Scientist: The target is a bacterial peptidase A2 domain-containing protein, possibly just one domain of it: MIFQGRYENEGGIFRPYIGVDVLSPANEWVIVDFLIDPRADETFLDFSFIKKFNVNTKGIDVRDDVGGVGGSGVPYFQIDSALKLISPRGTKVFSGKINVFLEPHSSEVPLLGRDVLDNFVVIFDRKQNSILLLDEEEQYKIGF

The starting binder is a nanobody: EVQLVESGGGLVQAGGSLRLSCVASGITDSDDIRAWYRQPPGNERDWVATINDGRPKYADSVKGRFTVSRDNAKNTLYLQMNSLEPEDTATYYCWDLEAAIWGQGTLVTVSS

Backbone model:
């Protein structure tokens, strides 16, 4: 399967995004636009997800040990959820713990990190305004 | 109307101590997550400490020197700051997760 993202123009800077369904606490699939970020070790939902989807924060374990994202000491927590990537030919689901930022002032957007990206060949094609995530079923050849 | 008011900031010598307070009004949920953030001059707002259900967490830069606590009877969040360093100079902000609001901030200046 091939999953497709797009570039968005943000103040003259083009950034790669992909729409991914996230399983909400109400057991509903909700689409979230993730920044495709190979520098991020792990995938993160942004702070706005908490209020927008009534995430239960009582008794959560606040963590601060994320490397490479917002620096040392960025507060976050984990929820049990799932990510669903959608293509015309089907879907791919990643279930488990998903990180959520607790930094309310940050300009951070949801980040799709290497925990997900390393399952794909990722092609960044700014000329076609496209990002392609090729799963293990896809064969590719580089021509010059 | 929900409000957070920070107090206790001021000028302090390096190695000194200071206690910040954040009084909340209009917030009734004692289980809500509260946090301290700080904004050094000319920099972005940084996380300092969070308290959730009596369980504190700290940024590495303040761990062992700062203590966050909450008095639910007074609806007040505290930050005890010990062994202050010049790099602790910042405006300190209180944050409440459920209300999604900031206080106005209190300035702490640590002189060498």
């Amino acid at each position: 399967m091939i999953f497709q993202g797009r570039y968005e123009n943000e103040g003259g800077i083009f950034r790669p995004y992909i729409g991914v369904d996230v399983l909400s606490p109400a057991n509903e699939w909700v689409i979230v636009d993730f920044l495709i970020d190979p520098r991020a070790d792990e995938t993160f939902l942004d702070f706005s997800f908490i209020k927008k989807f009534n995430v239960n924060t009582k008794g959560i374990d606040v963590r601060d040990d994320v490397g490479g994202v917002g620096g040392s000491g960025v507060p976050y927590f984990q929820i049990d959820s799932a990510l669903k990537l959608i293509s015309p030919r089907g879907t791919k689901v990643f279930s488990g713990k998903i990180n959520v930022f607790l930094e309310p002032h940050s300009s951070e957007v949801p980040l799709l990190g290497r925990d997900v990206l390393d399952n794909f060949v990722v092609i960044f094609d700014r000329k076609q305004n496209s990002i392609l995530l090729l799963d293990e079923e896809e064969q590719y050849k580089i021509g010059f | 109307e929900v409000q957070l008011v920070e107090s206790g900031g001021g000028l302090v010598q390096a190695g000194g101590s200071l206690r910040l307070s954040c009084v909340a009004s209009g917030i009734t949920d004692s289980d809500d997550i509260r946090a301290w953030y700080r904004q050094p001059p000319g920099n972005e707002r940084d996380w300092v400490a969070t308290i959730n259900d009596g369980r504190p967490k700290y940024a590495d830069s303040v761990k062992g020197r700062f203590t966050v606590s909450r008095d639910n009877a007074k609806n007040t969040l505290y930050l005890q700051m010990n062994s202050l360093e010049p790099e602790d100079t910042a405006t300190y902000y209180c944050w409440d997760l459920e209300a999604a609001i900031w206080g106005q901030g209190t300035l702490v200046t640590v002189s060498s």

What site are we looking at?

Colleague: It includes the target's helical residues F47, S48, I50 and K51, strand residue F77, and loops around T57 to D64, G73 to P75 and L102 to S106. Numbering is sequential along each chain, with no antibody scheme. All structures and effects on binding here are computational judgments from a predicted interface, not measurements.

Scientist: What does L97Q, in the binder's CDR3, do?

Colleague: Predicted affinity is essentially unchanged, so the starting design remains the reference, our best so far. Neither version settles into a reliable pose, which leaves no contacts to compare.

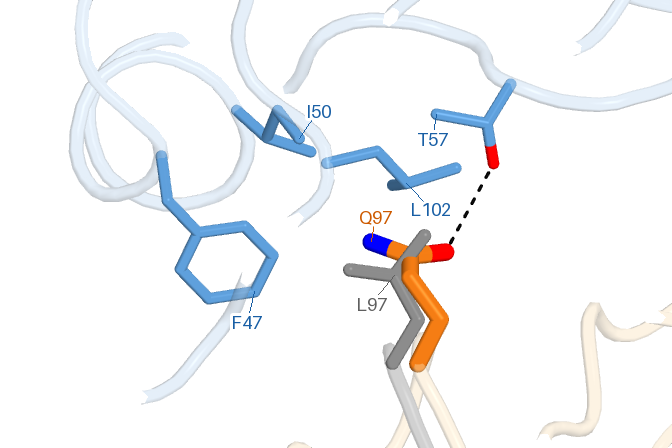
L97Q near target F47, I50, T57 and L102, with the old side chain gray, the new one orange and target residues blue. Throughout, dashed lines are the polar contacts of just the one model drawn; some don't hold up in repeat predictions, and the text doesn't count them.

Scientist: And T50S, in CDR2?

Colleague: The calculation disfavors it, and the reference stays. Serine keeps threonine's hydroxyl and loses its methyl group, but with both poses uncertain, contacts cannot explain the decline.

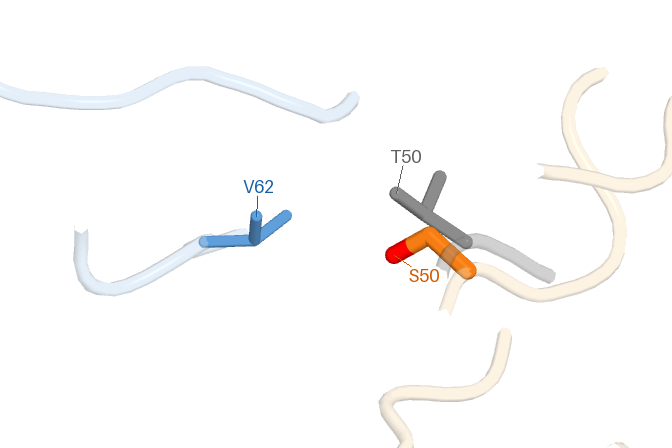
T50S beside target V62.

Scientist: What about I33L in CDR1 together with E98H in CDR3?

Colleague: The modelled interface improves, and this becomes the reference. A credible pose now emerges, in which binder L33 grazes target I60, V62 and L102, while binder H98 has no consistent partner. One swap reshapes a hydrophobic side chain and the other removes a negative charge, and we cannot separate their effects.

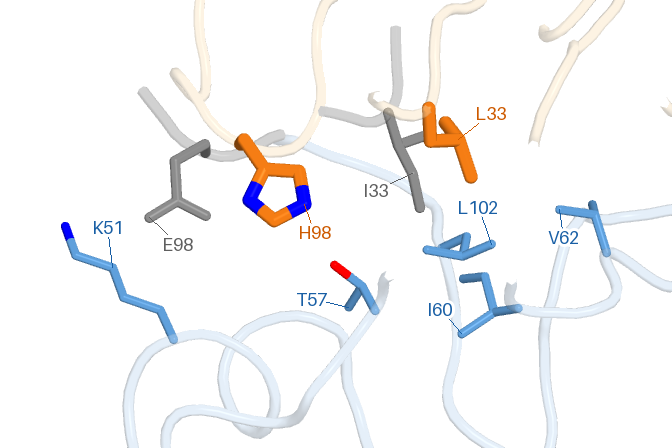
I33L and E98H with target K51, T57, I60, V62 and L102.

Scientist: How do L33W and N52K fare?

Colleague: Predicted affinity falls sharply, so both are dropped. In the reference, L33 lightly touches that hydrophobic patch, and N52 in CDR2 hydrogen-bonds to the backbone of target I60. After the swaps there is no dependable pose. Tryptophan may be too bulky, or lysine may be a poor substitute for the short amide, or both.

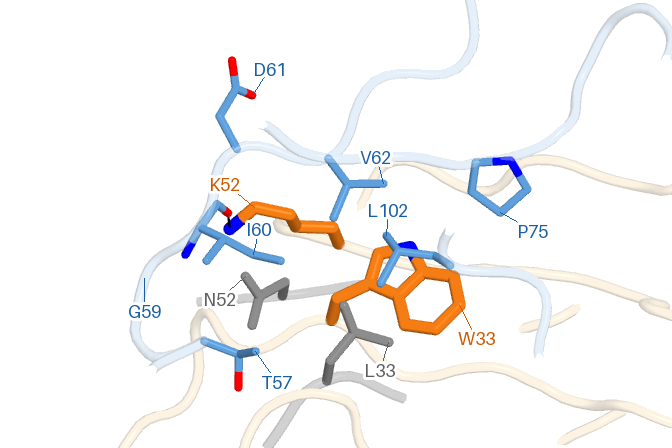
L33W and N52K with target T57, G59, I60, D61, V62, P75 and L102.

Scientist: What happens with T50V?

Colleague: The predicted effect is neutral, and the reference keeps threonine. Both side chains rest against target V62. Valine has a similar shape with a methyl in place of the hydroxyl, which suggests the hydroxyl contributes little.

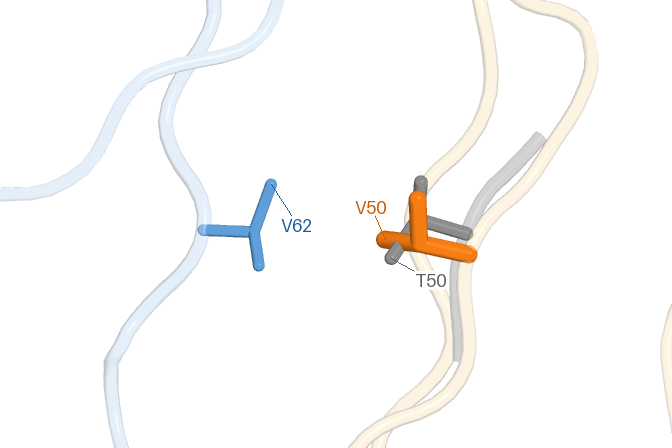
T50V beside target V62.

Scientist: And T50I combined with A100Y?

Colleague: This is expected to be a stronger binder, and both swaps carry forward. Binder I50 keeps the contact with target V62 and also reaches P75. In CDR3, A100 had no lasting contact, whereas Y100 lies against target F47 and K51 and hydrogen-bonds to the K51 backbone. Both swaps plausibly bury more nonpolar surface, though neither can claim the gain alone. Binder D46 also ends up near target E103, a potentially repulsive pairing.

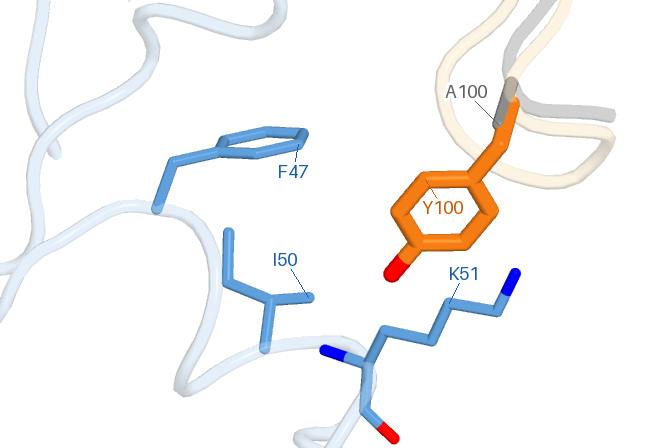
A100Y with target F47, I50 and K51.

Scientist: What comes of D31L in CDR1 with Y100N?

Colleague: The calculation shows no real preference, so the reference stands. Binder D31 had a salt bridge with target K58, and leucine makes no consistent contact. N100 still meets target F47 but gives up tyrosine's contact and hydrogen bond with K51. The contacts don't explain why these losses cost so little.

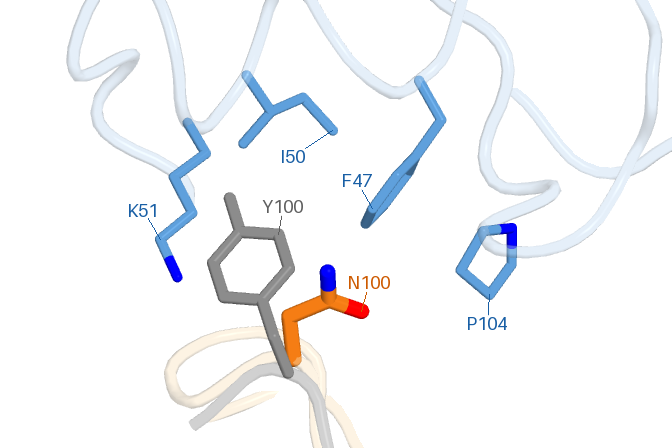
Y100N with target F47, I50, K51 and P104.

Scientist: How about L33F and L97F?

Colleague: Predicted affinity rises substantially, making this the reference. L33 leaned on target I60, and F33 extends that to T57 and L102. Binder position 97 keeps its contact with target F47 and trades T57 for L102. Binder N52 also gains a hydrogen bond to the target's T57 backbone. Broad aromatic rings probably cover this largely hydrophobic surface better than leucines, although this step cannot divide the credit.

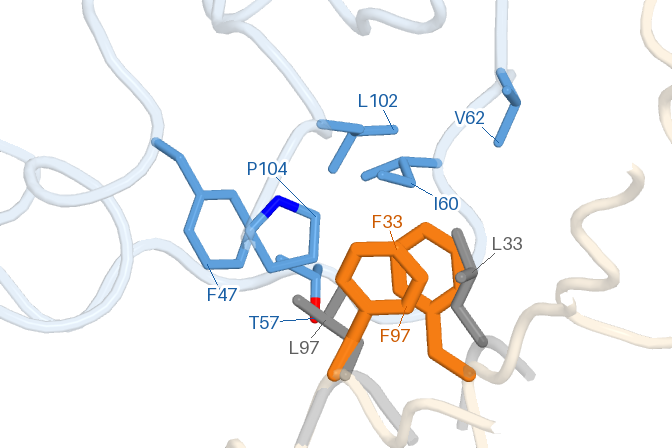
L33F and L97F with target F47, T57, I60, V62, L102 and P104.

Scientist: What does D31S do?

Colleague: The modelled interface is about as good as before, and D31 stays. In this reference the aspartate no longer holds a regular contact with the target, and serine finds none either, so there seems to be little at stake.

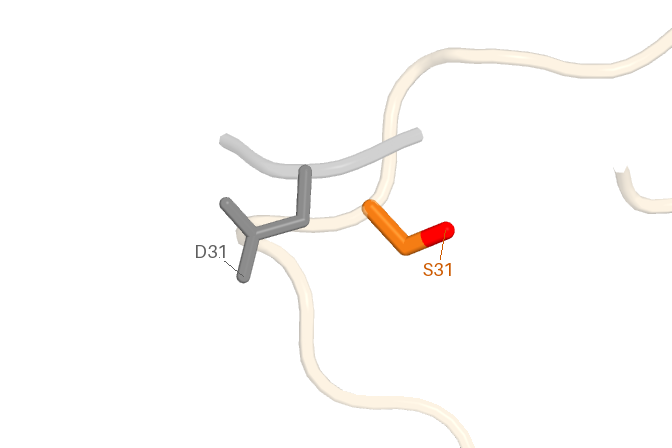
D31S, with no target residue close enough to be drawn.

Scientist: And F33I with Y100A?

Colleague: The pair is strongly disfavored by the calculation and is not kept. Of F33's partners, target T57, I60 and L102, isoleucine retains only I60. Alanine merely brushes target K51, losing tyrosine's contact with F47 and its backbone hydrogen bond. Binder Y37 and R45 lose target H105, and N52 loses its bond to target T57. Binder F97 picks up target I50 and T57, apparently not enough to offset shrinking both side chains.

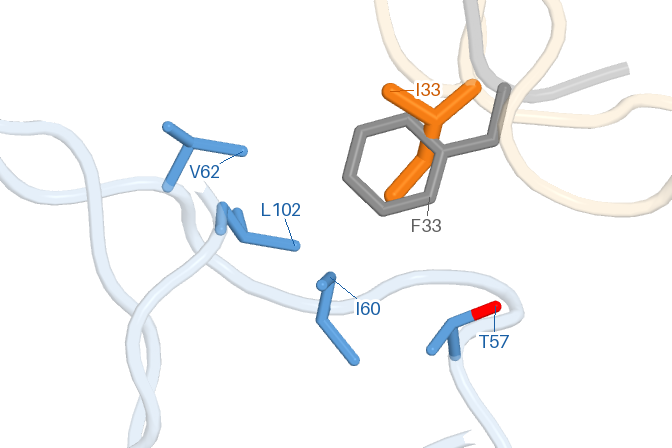
F33I with target T57, I60, V62 and L102.

Scientist: What about N52Y alone?

Colleague: The predicted effect is strongly negative, so asparagine stays. N52 hydrogen-bonds to the backbone of target T57 and I60, while tyrosine instead touches G59 and bonds to its backbone. Binder W47 and R55 also lose their backbone bonds to target G73 and G59, respectively. The like-charge pairing of binder D46 and target E103 disappears, without rescuing the design. I infer that a compact amide fits this loop, whereas a large ring disturbs the surrounding bonds.

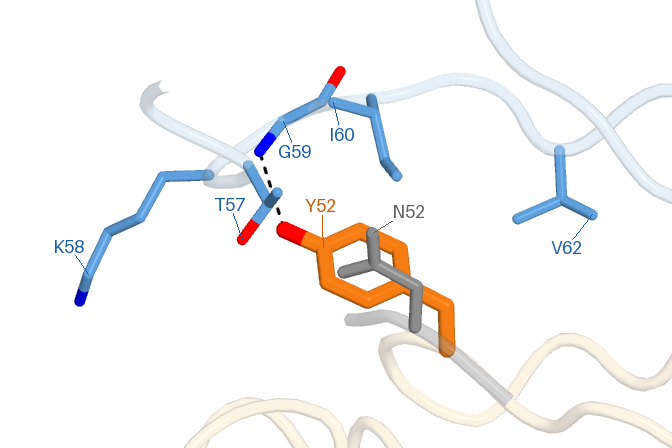
N52Y with target T57, K58, G59, I60 and V62.

Scientist: How does W95L, in CDR3, turn out?

Colleague: The calculation favors it, and it becomes the reference. Tryptophan touched target F47 and P104, and leucine keeps only F47. Elsewhere, binder F33 trades target I60 for target I50 and F77, and binder I50 reaches target L102, while binder Y37 and R45 lose target H105. The smaller side chain may let the nanobody seat itself differently, to the benefit of its other hydrophobic residues.

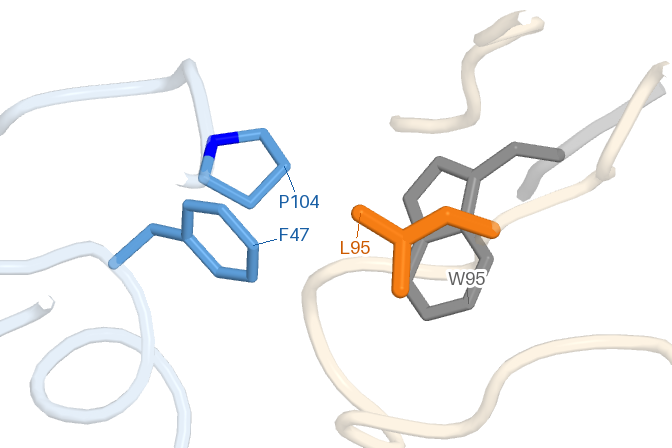
W95L with target F47 and P104.

Scientist: What about D53E in CDR2 with H98E?

Colleague: The modelled interface deteriorates markedly, and the reference is unchanged. Binder D53 hydrogen-bonded to the backbone of target G59, which the longer glutamate only skims. H98 had come to sit against target I50 and T57, with a hydrogen bond to T57, whereas E98 just grazes T57 and K58. Binder F33 slips from target I50 and F77 back to I60, and binder W47 loses target D64. There are gains, including a salt bridge from binder D29 to target K58, but they appear not to compensate. Either swap could be responsible.

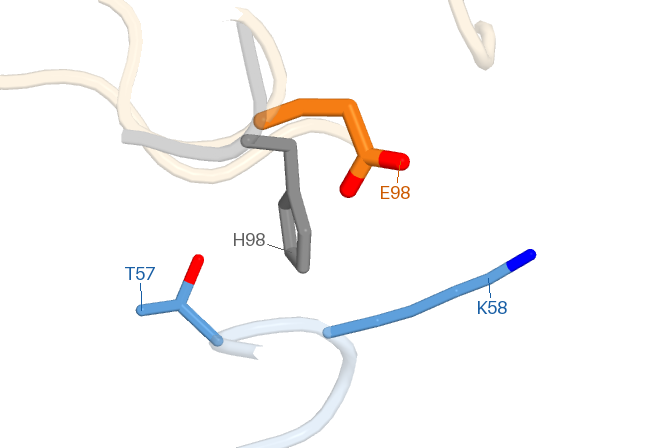
H98E with target T57 and K58, the old binder overlaid on the new pose.

Scientist: And N52I with Y100E?

Colleague: That is expected to be a weaker binder, so neither is retained. Binder I52 contacts target T57, I60 and V62, but its side chain cannot make asparagine's hydrogen bonds. E100 keeps tyrosine's contacts with target F47 and K51, loses S48, and forms no salt bridge with the lysine. Binder F33, W47 and K57 also lose target V62, G73 and D64, respectively. The decline fits a need for polar bonding at binder position 52, though the glutamate may contribute.

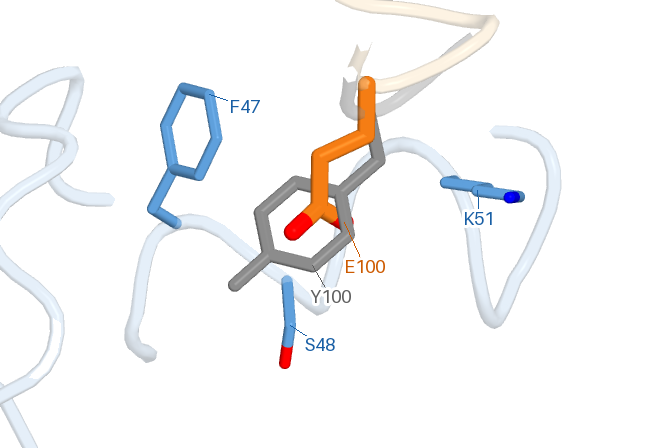
Y100E with target F47, S48 and K51.

Scientist: What does F33L do by itself?

Colleague: Predicted affinity drops steeply, and phenylalanine stays. Its ring spans target I50, T57, V62, F77 and L102, while leucine reaches only T57 and L102. Binder D53, K57 and H98 lose target G59, D64 and I50, respectively, though binder D31 regains target K58. This swap isolates position 33 and suggests that the ring both fills a hydrophobic hollow and steadies other contacts.

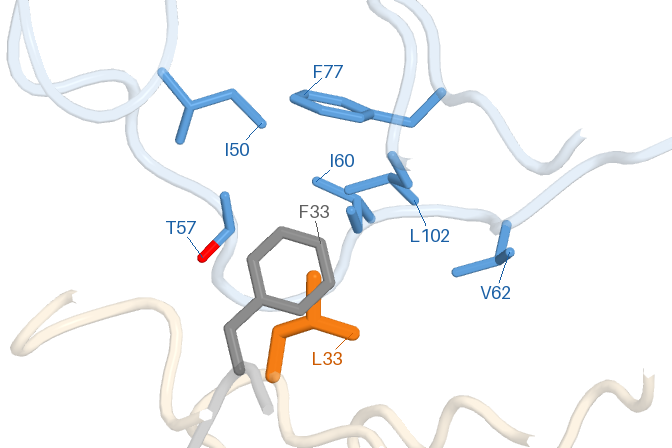
F33L with target I50, T57, I60, V62, F77 and L102.

Scientist: Which design comes out best overall?

Colleague: The reference established by W95L, carrying I33F, T50I, W95L, L97F, E98H and A100Y. It has a confidently modelled interface and is expected to be a far stronger binder than the start: EVQLVESGGGLVQAGGSLRLSCVASGITDSDDFRAWYRQPPGNERDWVAIINDGRPKYADSVKGRFTVSRDNAKNTLYLQMNSLEPEDTATYYCLDFHAYIWGQGTLVTVSS

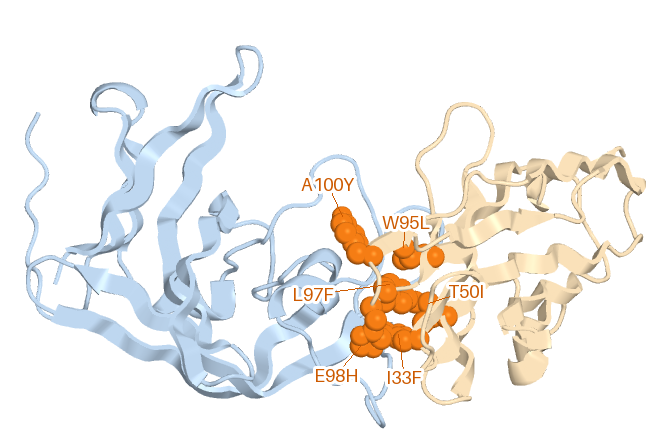
The final complex, with the target pale blue, the binder pale orange and side chains that differ from the start as orange spheres.

Scientist: So what does this target want from a binder?

Colleague: The predictions favor well-fitted hydrophobic side chains bordered by backbone hydrogen bonds. The clearest preferences are phenylalanine at binder position 33, amid target I50, V62, F77 and L102, and asparagine at 52, bonding to the target's T57 and I60 backbone. Leucine is favored over tryptophan at binder position 95, beside target F47.

Binder F97 and Y100 also cover target F47, binder I50 meets target V62, P75 and L102, and binder H98 bonds to target T57, although each arrived with another swap. Binder D53 and R55 hold the target's loop backbone, binder K57 forms a salt bridge with target D64, and framework residues Y37, R45, W47 and W102 extend the interface. Binder position 31 appears tolerant.

The predictions argue against smaller aliphatic residues at binder position 33, replacing N52 with bulky or nonpolar side chains and, less certainly, serine at 50 or glutamates together at 53 and 98.